# Nanobody design against a Bacteroidota regulator of SigK

The target is the regulator of SigK from Bacteroidota, possibly a single domain of it.

Target sequence: MNISEYISSGILEAYVLGELAPHERADVEKNLAQYAELRQELALIEEAQEKLFLQTAIAPPATAKAQLLERINGAQRGKVVQLQPDRSLRAWKLAVAASVAIALIASYLAYDYRTKWKSTASDLSTLIAQNQRIAQDYGQVNQRMDRIERDMKVMNNPEFKRVMMKGTGNAPDAMTYVYWNEASREVYLSIQRMRSLARDNQYQLWAIIDGKPVDAGMFDGNEEGLIKMKDIGKGATTFAVTVEPKGGKSSPSLETMQTAGNVEKG

Starting nanobody, numbered sequentially along the chain: QVQLQESGGGLVQAGGSLRLSCKASGISVSTNDMTWYRQAPGKERELVALILSFGLAGTVDSVKGRFTISRDNVQNTVYLEMNNLKPEDTAVYYCNAYDPDILESYWGQGTQVTVSS

The two are predicted to dock like this:
Amino acid sequence: MNISEYISSGILEAYVLGELAPHERADVEKNLAQYAELRQELALIEEAQEKLFLQTAIAPPATAKAQLLERINGAQRGKVVQLQPDRSLRAWKLAVAASVAIALIASYLAYDYRTKWKSTASDLSTLIAQNQRIAQDYGQVNQRMDRIERDMKVMNNPEFKRVMMKGTGNAPDAMTYVYWNEASREVYLSIQRMRSLARDNQYQLWAIIDGKPVDAGMFDGNEEGLIKMKDIGKGATTFAVTVEPKGGKSSPSLETMQTAGNVEKG
Amino acid sequence: QVQLQESGGGLVQAGGSLRLSCKASGISVSTNDMTWYRQAPGKERELVALILSFGLAGTVDSVKGRFTISRDNVQNTVYLEMNNLKPEDTAVYYCNAYDPDILESYWGQGTQVTVSS
């Protein structure tokens, strides 16, 4: 049996209203005995109908009011001689009744308005918090876009020589690029793929000038975008990356070489 | 089929010289990164010298000045010239080729170098 389809058919509502034929009613009662989900839904339907009837019963019938007014009018003939009008007592009772009715209506409206106001204020607070979070996210994206724009200016500048540095046998999956402006001596490093290192180690970039390695700076391998490295003067023919102890060395550890690349003559 | 054939090992007295050869077939030494490794008894294999496909060559500090790596592209052979040999240089020497374009690595069978005191 598909419980969800049975509930959505409206047959339980018809059962509550007494609109089913006897055999249909018997079928519904059999299913109610077998399935707790149907009993739960029936209770919700009965509760909703009860609430609807209570909401429509705002004021009592006027019968008790009419009886009270009739007694007051009939009882005052012979004793209150013309000097003490009974009408002020009757008017005062009507004013009290009207005041009570207005107070009940005002109390209901005040309660209903208060609950709607609290719900709306809560919804507004939630939306404000979400808006602030979205604005923060846009700020982070804009900062990343500004960094990408600066890096693209370097990479598209023809004065920067691009050196592809392929992985060696020690790090076959590694790849880096060096962007080197020989005139300005600026060196930037781009990491395409490099593995994480133990915390006691760093990568070190080297430039080979006249066959001798020159330190070009340290990096950790997790940096995004272009990394500014040490300035390297004229005559660099090769760039290489090794793994060195944190702080670097004065000469490269060839056994740890990760990437290397030749500067193409332009 | 790729093959690396080491030769030139043997027994030599301390202070002597040997020239190891690694002849490649099925690959070119000019397009591969070529490396010499050694493994002494009871020790891990260690890098000794390398020559990259674009010509950068070097040796580790422990053998700097004594060992020289070179390449003959016509004969498709890489050499390790070992001079002033010491007993601590005793090991099996292995040739390795690494192709950085296809990410493939190849090993030779090794050649024994023994330096007597």

All structures and outcomes here are computer predictions, and none has been measured in the laboratory.

## 1. Y98V

Y98, in the binder's CDR3, rests against the target loop residues T168, G169 and P172. With Y98V included, the binder is predicted to underperform the starting design, which remains the current lead. The mutant has no reliably modelled pose. Valine is probably too short to cover the loop as the broad tyrosine ring does.

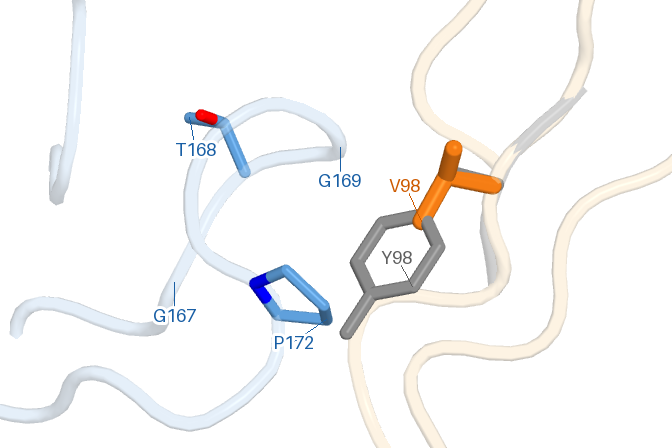
Y98V is overlaid on the earlier design's pose near target G167, T168, G169 and P172, with the old side chain gray, the new one orange and target residues blue. Throughout, dashed lines are the polar contacts of just the one model drawn; the text follows the consensus of the predictions, so the two can differ.

## 2. L50M and L56E

Both mutations lie in CDR2, where L50 grazes target L254 and L56 lies against target T238 and M257. Together they are expected to leave the binder holding the target far less tightly, and neither is kept. The complex cannot be modelled with confidence. A charged glutamate may suit this largely nonpolar patch poorly, but its effect cannot be separated from that of the methionine.

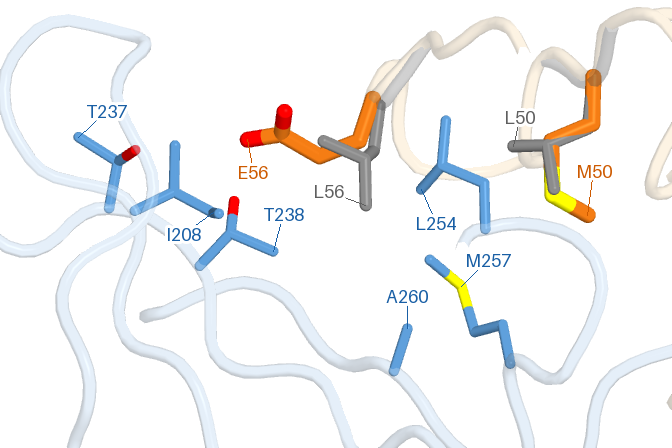
L50M and L56E are overlaid on the earlier pose near target I208, T238, L254 and M257.

## 3. L56Y

This mutation replaces the same leucine, beside target T238 and M257, with tyrosine. Predicted affinity improves, and the mutant becomes the current lead. Y56 meets target I208 and no longer lies against M257. The longer, flat side chain plausibly reaches hydrophobic surface that leucine leaves uncovered.

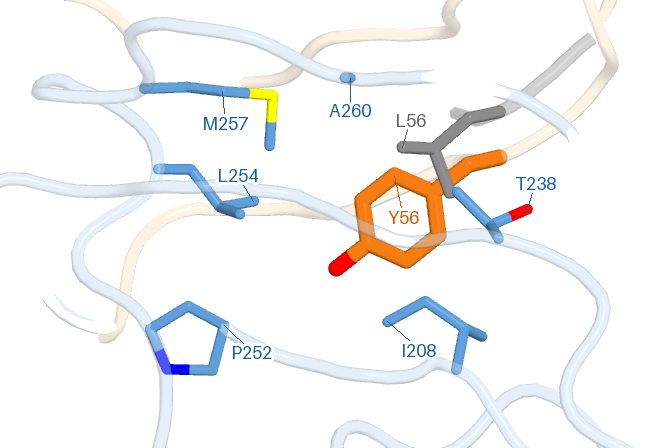
L56Y is shown with target I208, T238, L254 and M257.

## 4. L50A and D101L

Binder L50 makes slight contact with target L254, while D101, in CDR3, forms a salt bridge with target K166. The double mutant is predicted to fall far short of the current lead and is discarded. No dependable pose emerges. Alanine removes nonpolar bulk and leucine puts a hydrophobic group beside a charged lysine, so either or both could be responsible.

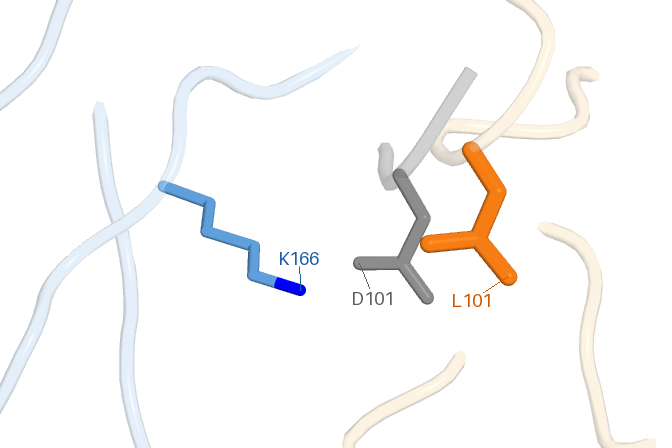
D101L is shown with target K166.

## 5. G58I

G58, in CDR2, has no side chain and only brushes target L254. G58I is expected to weaken binding greatly, so the glycine stays. The mutant's placement on the target is uncertain. A bulky, β-branched isoleucine probably needs more room than exists this close to L254.

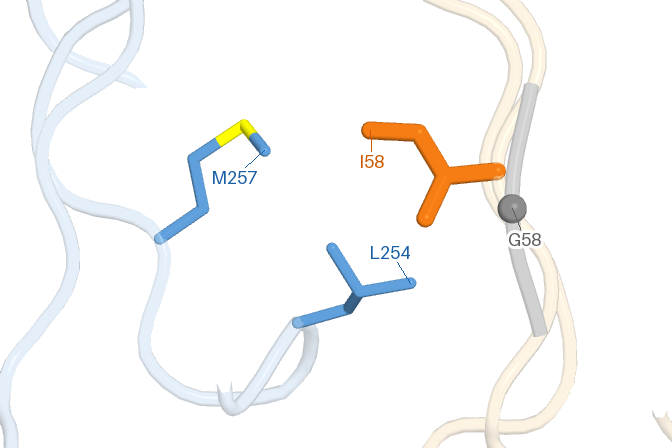
G58I is shown with target L254 and M257.

## 6. F54N

F54, in CDR2, lies across target strand residues T238, A260, G261 and N262. Predicted affinity drops sharply with F54N, and the mutation is rejected. The modelling yields no trustworthy arrangement of the chains. The small alanine and glycine of the target likely offer a flat surface that suits an aromatic ring, and a short, polar asparagine cannot cover it.

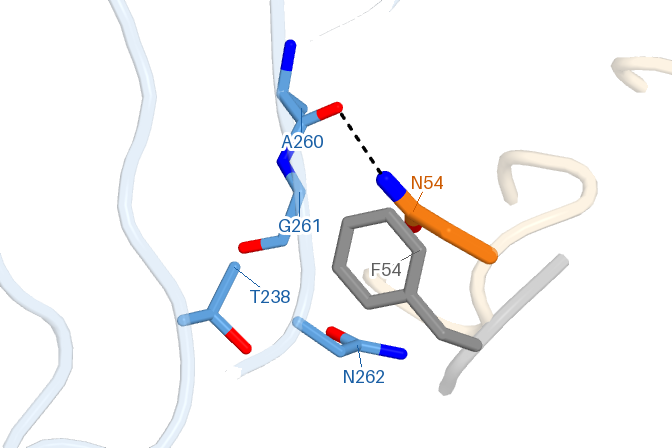
F54N is shown with target T238, A260, G261 and N262.

## 7. F54Q

Here glutamine replaces the phenylalanine that spans target T238 and A260 to N262. Carrying F54Q, the binder is predicted to trail the current lead, so F54 is retained. Q54 still contacts A260, G261 and N262 and makes a backbone hydrogen bond with N262, but it loses T238. Its extra length may explain why it fares less badly than asparagine, although the hydrogen bond apparently does not make up for the ring.

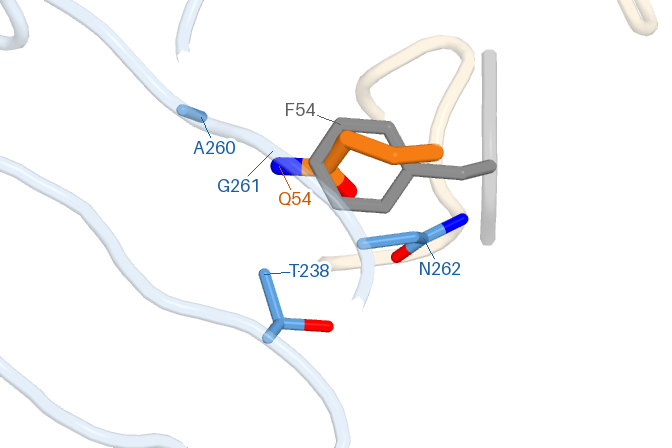
F54Q is shown with target T238, A260, G261 and N262.

## 8. L52F

L52, in CDR2, lightly touches target M257 and A260. L52F is expected to loosen binding substantially and is not carried forward. F52 itself presses against T168 and M257, but binder F54 loses target G261 and binder Y98 loses target P172. The larger ring seems to gain its own contacts by displacing its aromatic neighbours.

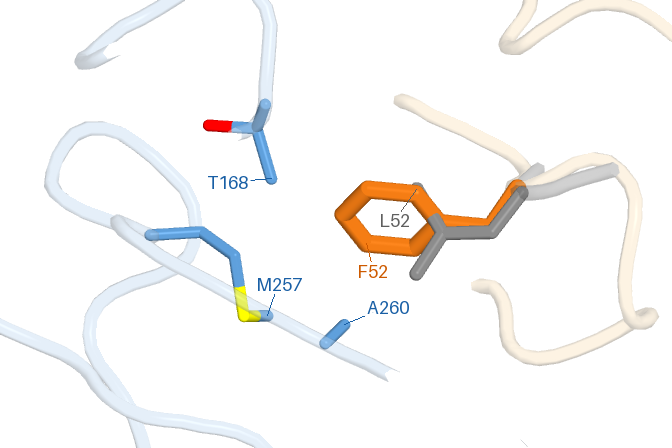
L52F is shown with target T168, M257 and A260.

## 9. D33Q and L50I

D33, in CDR1, has marginal contact with target T168, as L50 in CDR2 does with target L254. Predicted affinity worsens with the pair, and the current lead stands. Q33 sits against T168 and hydrogen bonds to the backbone of G169, while I50 makes fuller contact with L254. These added contacts do not explain the decline, and neither mutation can be singled out.

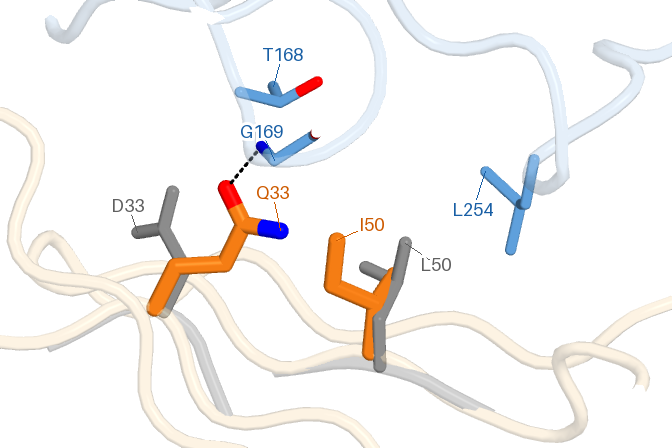
D33Q and L50I are shown with target T168, G169 and L254.

## 10. S53D and D99N

Neither S53 in CDR2 nor D99 in CDR3 has a consistent contact with the target. With both mutations, the binder is predicted to outbind the current lead, and this mutant takes its place. D53 just reaches target K166, while N99 still has no stable partner. Moving a negative charge toward the lysine may help, but so light a contact explains little, and the gain belongs to the pair.

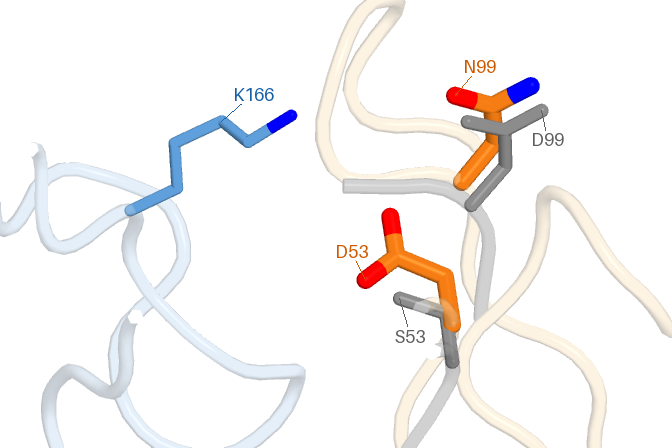
S53D and D99N are shown with target K166.

## 11. Y56N and D101H

In the current lead, Y56 lies against target I208 and T238, and D101 pairs with target K166. The two mutations are expected to leave binding much weaker, and both are dropped. No pose can be assigned reliably. Asparagine gives up the aromatic surface facing I208, a plausible cause, although histidine beside the lysine may also contribute.

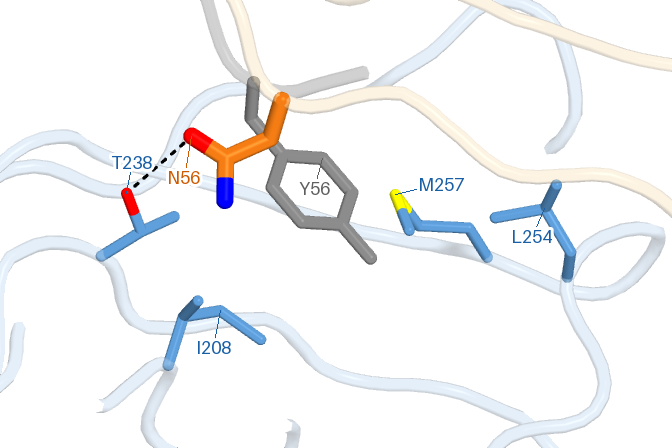
Y56N is shown with target I208, T238, L254 and M257.

## 12. D101G

This mutation removes the CDR3 side chain that forms the salt bridge with target K166. Predicted affinity is about the same, and the current lead keeps D101. G101 makes no lasting contact with the target. The salt bridge therefore appears to add little here, perhaps because water competes for both charges. Its loss alone is unlikely to explain mutants 4 and 11.

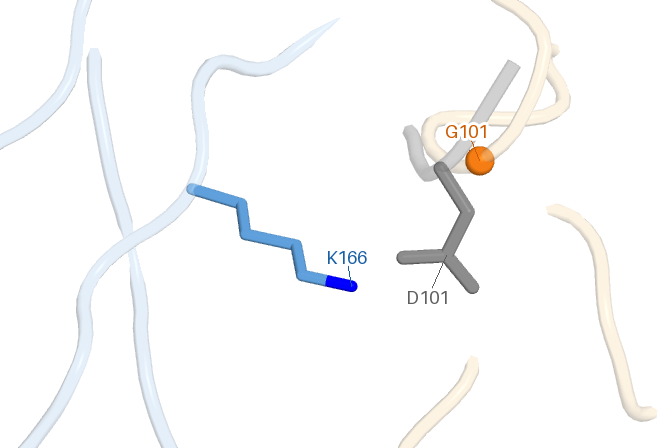
D101G is shown with target K166.

## 13. L52H

Histidine replaces the CDR2 leucine that skims target M257 and A260. With L52H, the binder is predicted to perform far below the current lead, so the leucine stays. The model does not settle on a convincing complex. Since phenylalanine also fares badly, the position probably accommodates rigid rings poorly, and histidine adds polarity beside nonpolar residues.

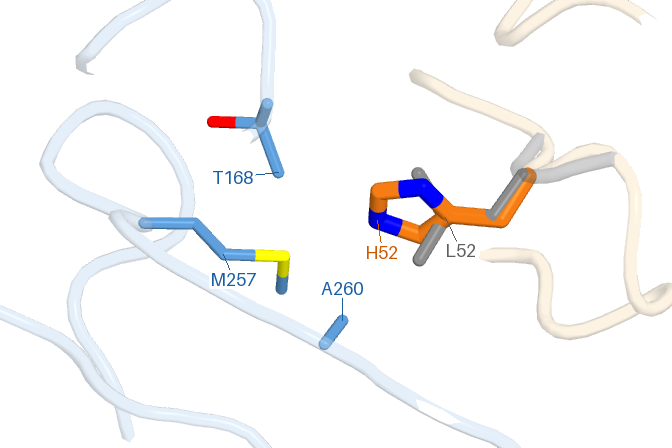
L52H is overlaid on the earlier pose near target T168, M257 and A260.

## 14. G58A

This mutation adds a methyl group to the CDR2 glycine that brushes target L254. G58A is expected to tighten binding, and the mutant becomes the current lead. A58 nestles against L254, binder framework residue L47 also gains L254, and framework D61 forms a hydrogen bond with target S251. Binder P100 loses its contact with target K166. A methyl group likely fills a gap too small for isoleucine and helps seat the neighbouring framework.

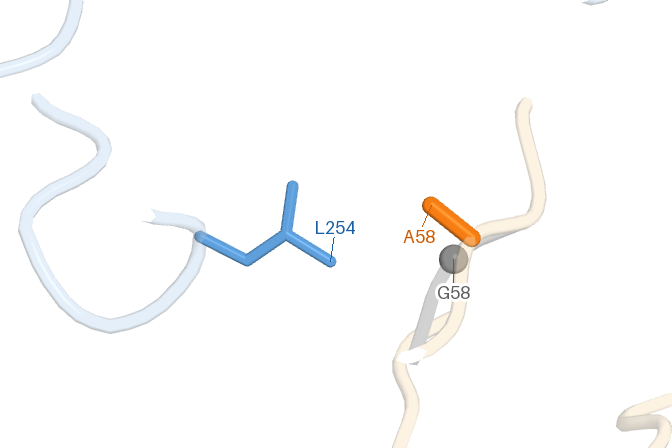
G58A is shown with target L254.

## 15. Y56V

Valine replaces the CDR2 tyrosine that contacts target I208 and T238. Predicted affinity falls steeply, and Y56 is retained. The mutant cannot be placed on the target with confidence. Valine is hydrophobic but short, which suggests that this position needs reach as well as nonpolar character.

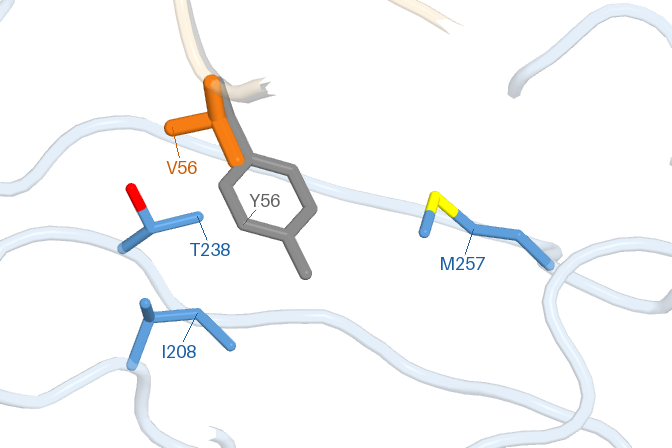
Y56V is overlaid on the earlier pose near target I208, T238 and M257.

## 16. F54H and Y56M

Binder F54 covers target T238, A260, G261 and N262, and Y56 covers I208 and T238. With both replaced, the binder is predicted to lag far behind the current lead, and the mutant is set aside. Its binding geometry is unresolved. Histidine is smaller and more polar than phenylalanine, and methionine lacks tyrosine's flat face, so both may fit less well, in unknown proportions.

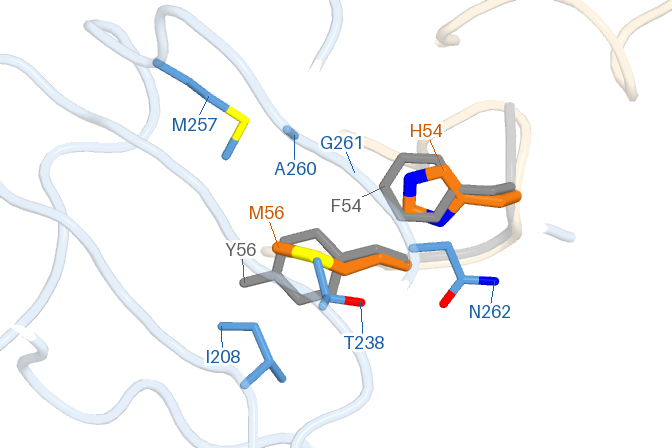
F54H and Y56M are overlaid on the earlier pose near target I208, T238 and A260 to N262.

## 17. F54L and Y56F

These mutations alter the same two CDR2 residues, which together span target I208, T238 and A260 to N262. They are expected to weaken binding greatly, and neither is adopted. Again no reliable pose is found. Both replacements are hydrophobic, so shape or specific chemistry seems to matter, but the loss of the ring at 54 cannot be separated from the loss of the hydroxyl at 56.

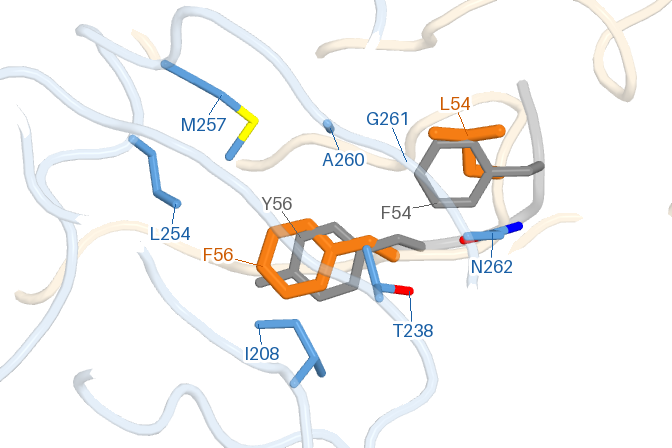
F54L and Y56F are shown with target I208, T238 and A260 to N262.

## The final design

The best design is mutant 14, which carries S53D, L56Y, G58A and D99N. It is predicted to bind far better than the starting nanobody, and its interface is modelled with confidence.

Final sequence: QVQLQESGGGLVQAGGSLRLSCKASGISVSTNDMTWYRQAPGKERELVALILDFGYAATVDSVKGRFTISRDNVQNTVYLEMNNLKPEDTAVYYCNAYNPDILESYWGQGTQVTVSS

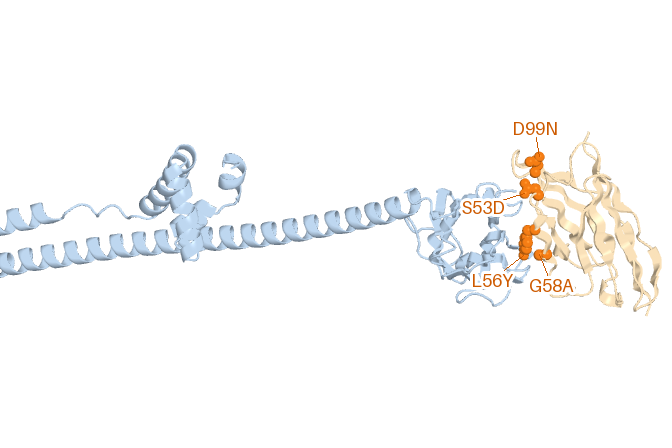
The final complex is shown with the target pale blue, the binder pale orange and the side chains that differ from the start as orange spheres.

## What the target wants from a binder

The predictions favor three aromatic side chains on the binder: F54 across target T238 and A260 to N262, Y56 against I208 and T238, and Y98 over the loop residues T168, G169 and P172. Around target L254 they favor a snug nonpolar cluster, with a small alanine at binder position 58 alongside framework L47 and V60. L47 also contacts target E255, and binder D61 adds a hydrogen bond to target S251.

Near target K166, the modelled preferences are less clear. The D101 salt bridge is present in the final design but appears dispensable, and S53D and D99N are supported only as a pair.

The predictions argue against polar amides at binder position 54, short side chains at 56 and 98, rings at 52 and a bulky branched residue at 58. Leucine is the safest choice at 50, although it is only ever changed alongside another residue. Extra contacts are not enough in themselves, particularly when they come at the expense of those made by F54 and Y98.